Client: A methionine midway along one target helix meets several binder side chains at once. The target is an XRE family transcriptional regulator from Pseudomonas: MEESTGNVYQDLGVGDAYEMQTKAEAVMKLAALMETAQMSGIEAAEKLEISLEKLEGMLRVRFRDIPSATISKYLNQISVKEA

The starting design is a 94-residue minibinder: DLERLAKKLNEQFEEVQEIAEGGDKDEEAADRLDDLLADANKGLVVAEEKIKTSPDPTERKAYMKILKRLQRLILRIMALSEIVIEAIEARKSQ

Co-folded model of the target and the binder:
């Protein structure tokens, strides 16, 4: 129980609200990183080693069936600068 | 300006929320939410750039406040999108 910004998934009655908000926060950060770096969906999908279809679905909030740990892994992967 | 954008996007989100509660225009709601998400993400990036480049601490604090409003709005958009997408998929399963 950390921030009192409220859980927006709980406010809207979405099941597993804590996990869903964790996923949403990770996806929001992923989208912001892509936008800041002007990274295309194709480039991001290649970096994450997933299909473009999966990436685009995730960015369009289709992540209920994706474990939060998996999305967090993707966020870490896209955040790592390759030398 | 970012304050006006955040206010406008919040008003648009509330309109979509009413549409989604009606339940018979889920595809329209999903489409509007996609547009809102794109606009909110762009606003978020602009706010981050303003914070990074502003030399004035007071200005940075004001932009940080807008950034947090946009982050919260984005989370609300995502949560409603999940509800709407689930409803659409439930209908396709019929």
């Amino acid at each position: 129980m950390e921030e009192s910004t409220g859980n927006v998934y709980q406010d809207l009655g979405v099941g597993d609200a804590y996990e869903m908000q964790t996923k949403a926060e990770a996806v929001m950060k992923l989208a912001a990183l892509m936008e800041t770096a002007q990274m295309s969906g194709i480039e991001a999908a290649e970096k994450l080693e997933i299909s473009l279809e999966k990436l685009e679905g995730m960015l369009r909030v289709r992540f209920r069936d994706i474990p939060s740990a998996t999305i967090s892994k993707y966020l870490n992967q896209i955040s790592v600068k390759e030398a | 300006d970012l304050e006006r954008l955040a206010k406008k996007l919040n008003e648009q989100f509330e309109e979509v929320q009413e549409i989604a509660e009606g339940g018979d225009k889920d595809e329209e709601a999903a489409d509007r939410l996609d547009d809102l998400l794109a606009d909110a993400n762009k606003g978020l990036v602009v706010a981050e750039e303003k914070i990074k480049t502003s030399p004035d601490p007071t200005e940075r604090k004001a932009y940080m406040k807008i950034l947090k409003r946009l982050q919260r709005l984005i989370l609300r958009i995502m949560a409603l999108s999940e509800i709407v997408i689930e409803a659409i998929e439930a209908r396709k399963s019929q």

Consultant: That is target M28, and binder helices 2 and 3 cover the surface around it. Every structure and outcome here is computed, with nothing measured in a lab.

Client: The first round makes L37K and I83V. In helix 2, L37 grazes target L59; in helix 3, I83 rests on target L12 and V14. How well does this variant bind?

Consultant: Probably about as well as before, so the starting design stays. K37 hydrogen-bonds to the target's L59 backbone, while the shorter V83 keeps only L12. A gain and a loss may cancel.

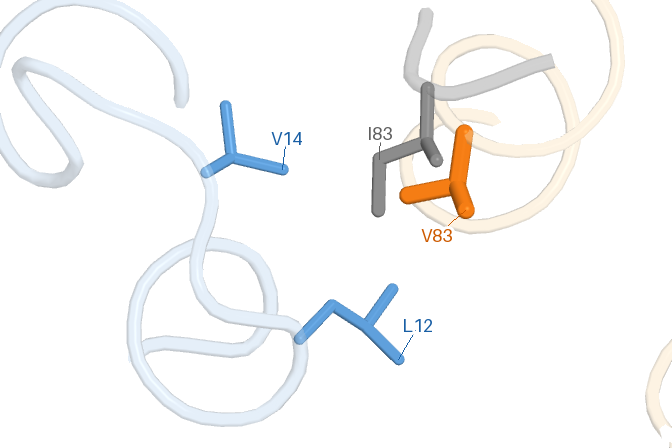
I83V beside target L12 and V14, with the old side chain gray, the new one orange and target residues blue. Dashes in these pictures mark polar contacts in a single prediction; only those that persist from model to model count as bonds in the text.

Client: Next come K42N, L75A and A79I. K42 skims target E35; on helix 3, L75 lies against target V8, A24, E25 and M28, and A79 against V8 and Y9. Is this variant worse?

Consultant: Yes, it is predicted to be far worse, with no reliable bound arrangement. Losing leucine's broad contact or crowding position 79 could be responsible, but this round cannot separate the mutations.

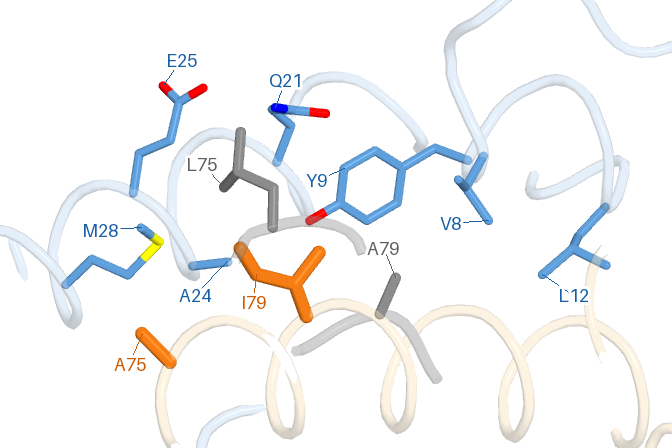
A79I and L75A with target V8, Y9, A24, E25 and M28.

Client: How does N41D with E82H compare with the start? N41, on helix 2, brushes target A31, while E82, on helix 3, touches target M20 and forms a salt bridge with R64.

Consultant: Its predicted affinity falls far short, and its placement is uncertain. A charge at 41 may suit the nonpolar surroundings poorly, or the histidine ring may fit badly.

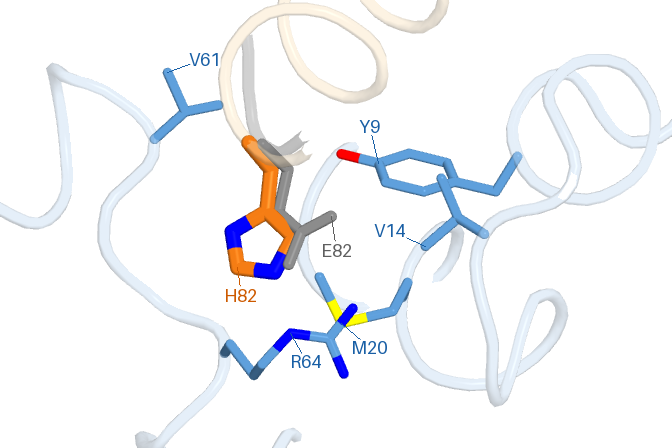
E82H laid onto the earlier design's pose, near target M20 and R64.

Client: How well does the binder do with A79I alone, replacing the alanine against target V8 and Y9?

Consultant: Probably far less well, and no dependable complex emerges. This mutation is enough to do the damage, which suggests the helix sits too close to the target for a branched side chain.

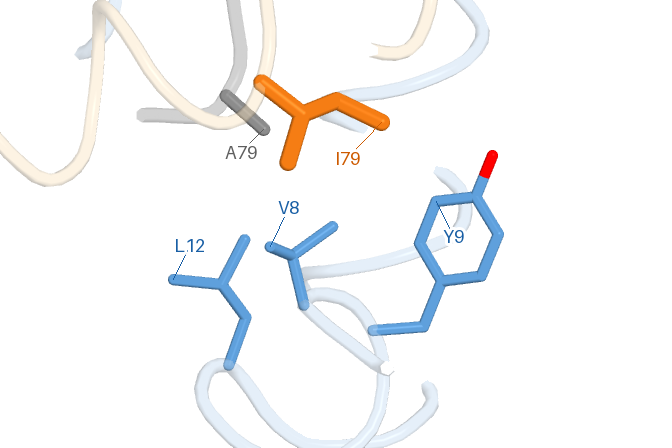
A79I with target V8, Y9 and L12.

Client: R72H changes a helix 3 residue that only grazes target V8. Does binding suffer?

Consultant: No, it is predicted to improve, making this the best design so far. H72 still hardly reaches V8. Elsewhere, binder E89 gains a salt bridge to target R62, and binder M78 trades target M28 for F63. The histidine's own contacts don't explain the gain.

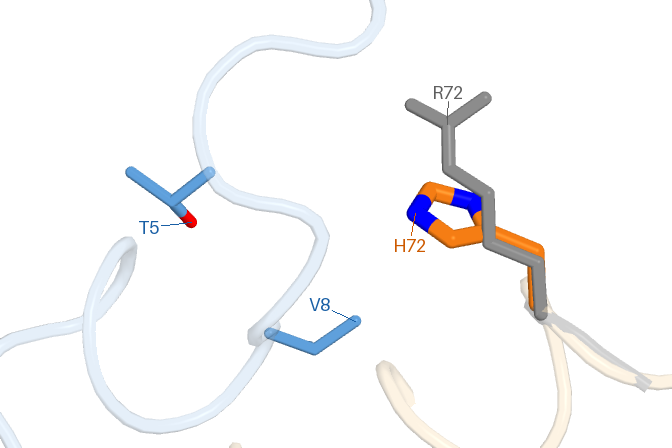
R72H near target T5 and V8.

Client: Keeping H72, how do L80V and E82L compare? L80 skims target L12, and E82 has its contacts with target M20 and R64.

Consultant: Modelled affinity closely matches the best design so far, so neither is kept. V80 remains peripheral, and L82 rests on target Y9 and M20. Nonpolar contact may make up for the lost salt bridge.

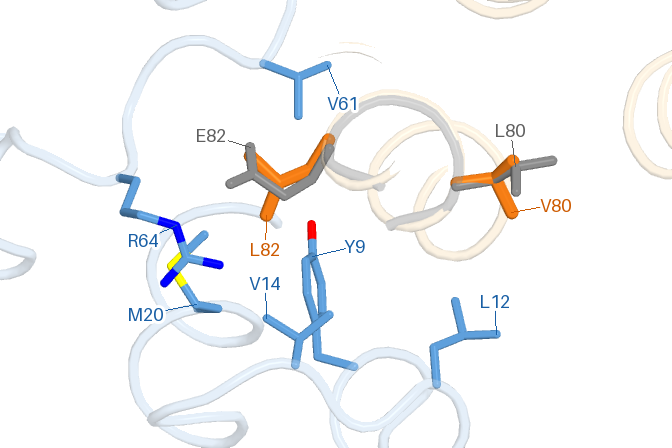
E82L and L80V with target Y9, L12, M20 and R64.

Client: V45, on helix 2, sits against target A32, E35 and T36, and I74, on helix 3, against M28. How is binding after V45Y and I74W?

Consultant: Probably much weaker, with no trustworthy pose. The large rings may hold the helices away from the target, though neither can be blamed individually.

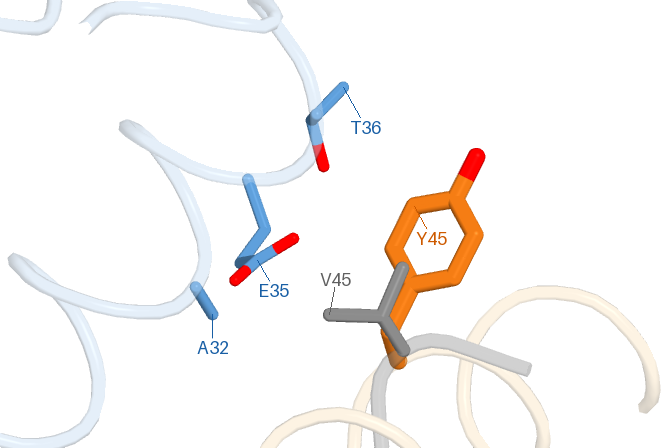
V45Y with target A32, E35 and T36.

Client: N41I replaces an asparagine in faint contact with target M28 and A31. Is that worse than the best design so far?

Consultant: No, the prediction is better, and I41 is carried forward. It settles against both residues, while binder M78 returns from target F63 to M28. A hydrophobic side chain probably suits this patch better than a polar one.

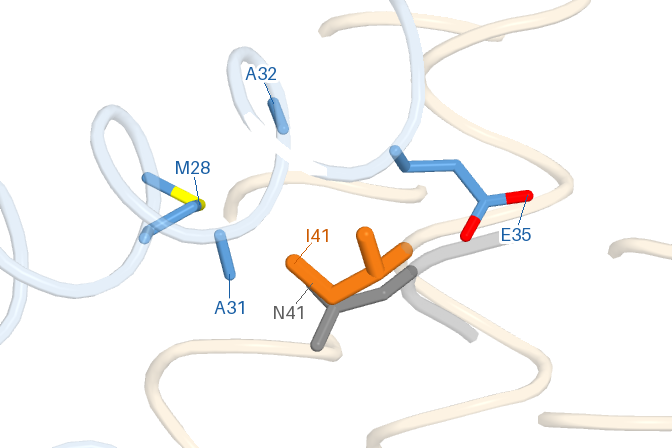
N41I with target M28, A31, A32 and E35.

Client: Binder A79 now rests on target Y9. Where does A79K stand?

Consultant: Far behind in predicted affinity, without a credible bound pose. Lysine and isoleucine differ in chemistry but are both larger than alanine, so limited room is the likely explanation.

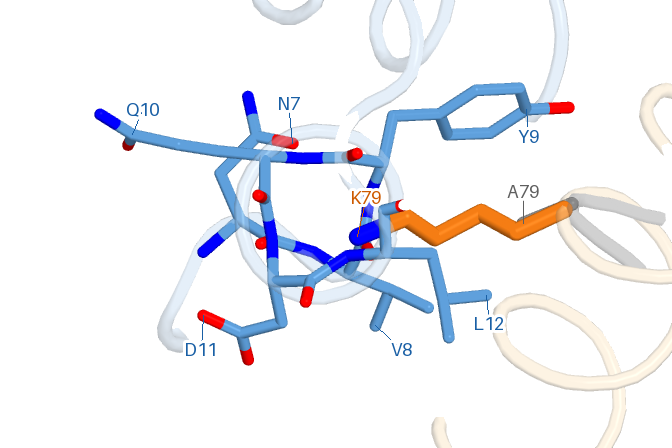
A79K laid onto the earlier design's pose, near target V8, Y9 and L12.

Client: Take I74M, E82P and I83F together. I74 touches target M28, E82 meets target M20 and R64, and I83 covers target L12 and V14. How well does that bind?

Consultant: Probably far less well, and no clear complex forms in the prediction. Proline is a suspect because it disrupts a helix's backbone hydrogen bonds, but the other mutations may contribute.

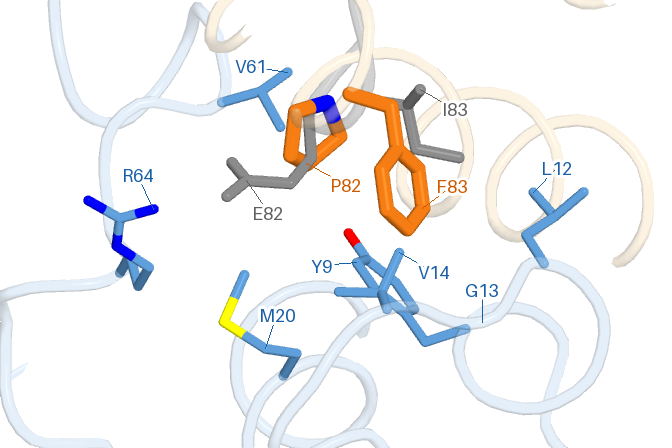
E82P and I83F laid onto the earlier design's pose, near target L12, V14, M20 and R64.

Client: Now Q71F, A79L and I83Y, all on helix 3. Q71 lies on target M28, A79 on Y9, and I83 on L12 and V14. Is this one worse?

Consultant: Yes, it is expected to bind far more weakly, and its contacts cannot be read reliably. Crowding at 79 would fit the earlier rounds, although the aromatic replacements are not tested separately.

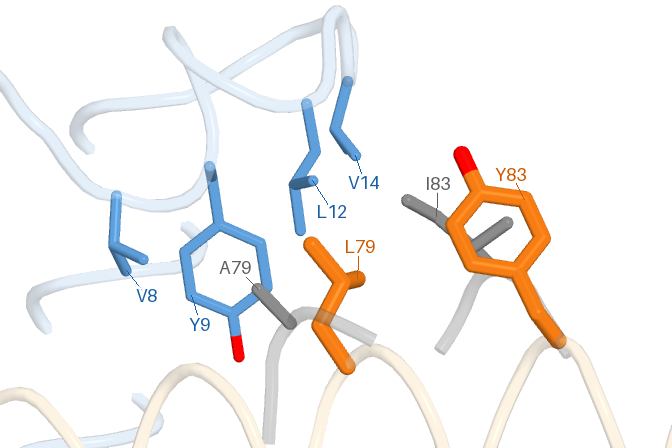
A79L and I83Y with target V8, Y9, L12 and V14.

Client: D34, on helix 2, lies against target R60 and pairs with its charge, while S81, on helix 3, touches target V61. How does D34E with S81T compare?

Consultant: It is predicted to outperform the best design so far, and both mutations stay. E34 keeps the salt bridge and T81 the V61 contact. Glutamate's reach or threonine's extra methyl might help, but the contacts show no obvious cause.

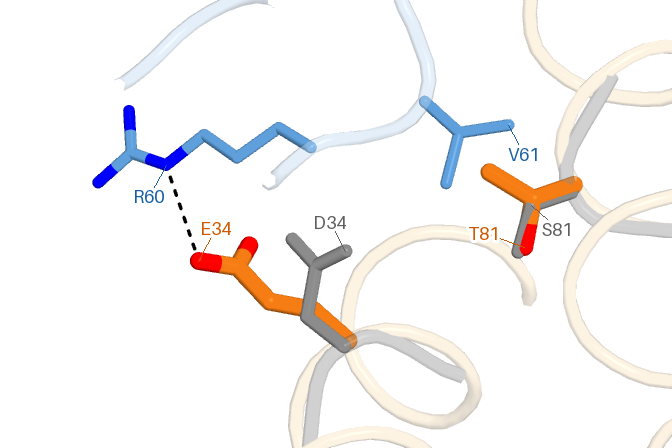
S81T and D34E with target R60 and V61.

Client: How is binding after I83M, E86Y and E89D? I83 covers target L12 and V14; further along helix 3, E86 and E89 form salt bridges with target R64 and R62, respectively.

Consultant: Probably much the same, so none is adopted. M83 retains only L12, Y86 scarcely reaches R64, and D89 still pairs with R62. The salt bridge from 86 seems dispensable.

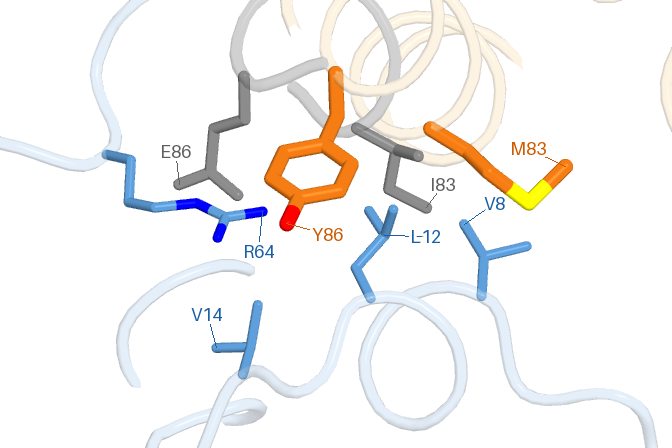
I83M and E86Y with target V8, L12, V14 and R64.

Client: K7E reverses a charge on binder helix 1, at a position with no lasting target contact. Is it worse?

Consultant: No, it is computed to be equivalent, and K7 stays. E7 makes no lasting contact either, so the position is probably too remote to matter.

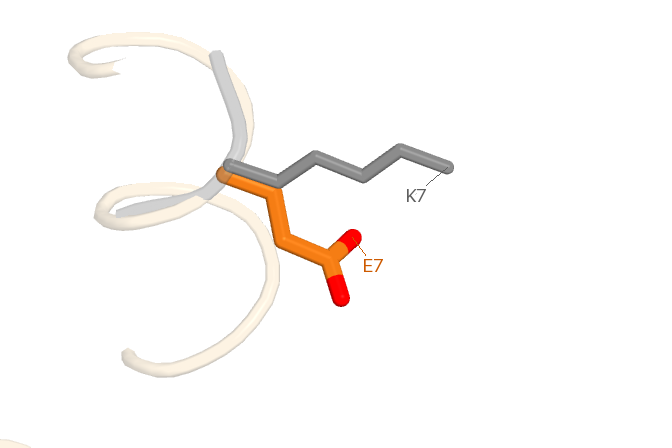
K7E, with no target residue close enough to be drawn.

Client: How do I66L, I85Y and E86Q, all on helix 3, compare? I66 has no regular target partner, I85 leans on target R62, and E86 pairs with target R64.

Consultant: Together they surpass the best design so far in predicted affinity and are kept. Y85 lies against target V61 and R62 and hydrogen-bonds to the R60 backbone. Q86 only brushes R64, and L66 stays out of the interface. Tyrosine's added contacts plausibly outweigh the lost salt bridge, though its effect is not isolated.

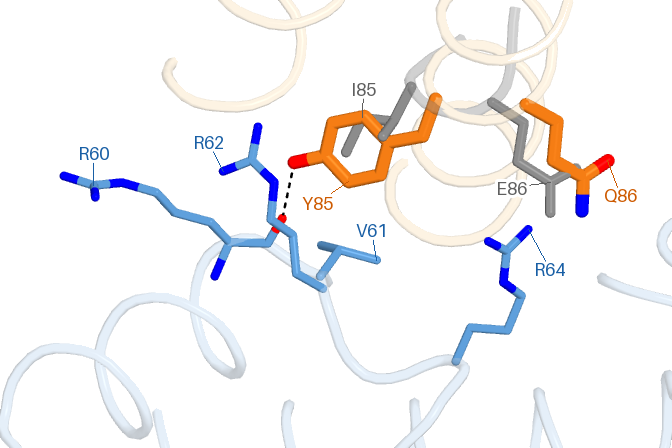
I85Y and E86Q with target R60, V61, R62 and R64.

Client: Binder I74 touches target M28, and M78 nestles among target A24, V27, M28 and V61. How well does the design bind after I74W and M78W?

Consultant: Probably far less well, so both are dropped. W74 reaches target A24, V27 and M28, and W78 meets target A24, V27, L59, V61 and F63. However, binder I41 loses M28, E82 loses M20, and Y85 loses its hydrogen bond. The bulky rings seem to gain contact at the expense of the surrounding fit.

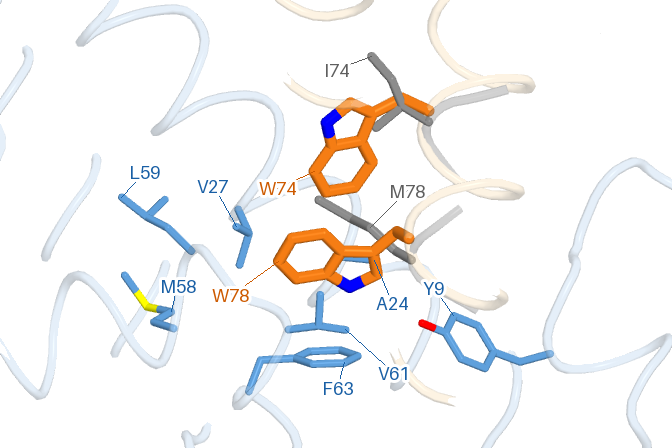
M78W and I74W with target A24, V27, L59, V61 and F63.

Client: Which design is best overall?

Consultant: The one carrying D34E, N41I, I66L, R72H, S81T, I85Y and E86Q. It has a confidently modelled interface and is predicted to bind far better than the start: DLERLAKKLNEQFEEVQEIAEGGDKDEEAADRLEDLLADAIKGLVVAEEKIKTSPDPTERKAYMKLLKRLQHLILRIMALTEIVYQAIEARKSQ

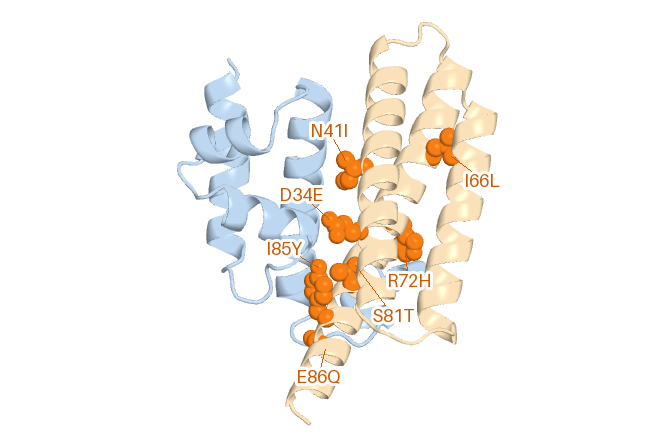
The whole final complex, with the target pale blue, the binder pale orange and side chains that differ from the start as orange spheres.

Client: What does this target want from a binder?

Consultant: The predictions favor a snug, largely nonpolar center. Binder I41, L44, Q71, I74 and M78 surround target M28, with a hydrophobic residue preferred at 41. Nearby, binder V45 fits against target A32, L75 against V8 and A24, and I83 against L12 and V14. Position 79 should stay as small as alanine against target Y9.

Around target R60 to R62, they favor glutamate at 34 for the salt bridge, threonine at 81 and tyrosine at 85, each supported as part of a combination. Position 82 appears to accept glutamate or leucine, 86 need not be acidic, and histidine is preferred at 72 for unclear reasons. They argue against enlarging 79, against pairing tryptophan at 74 with a large ring at 45 or 78, and, less directly, against proline within helix 3.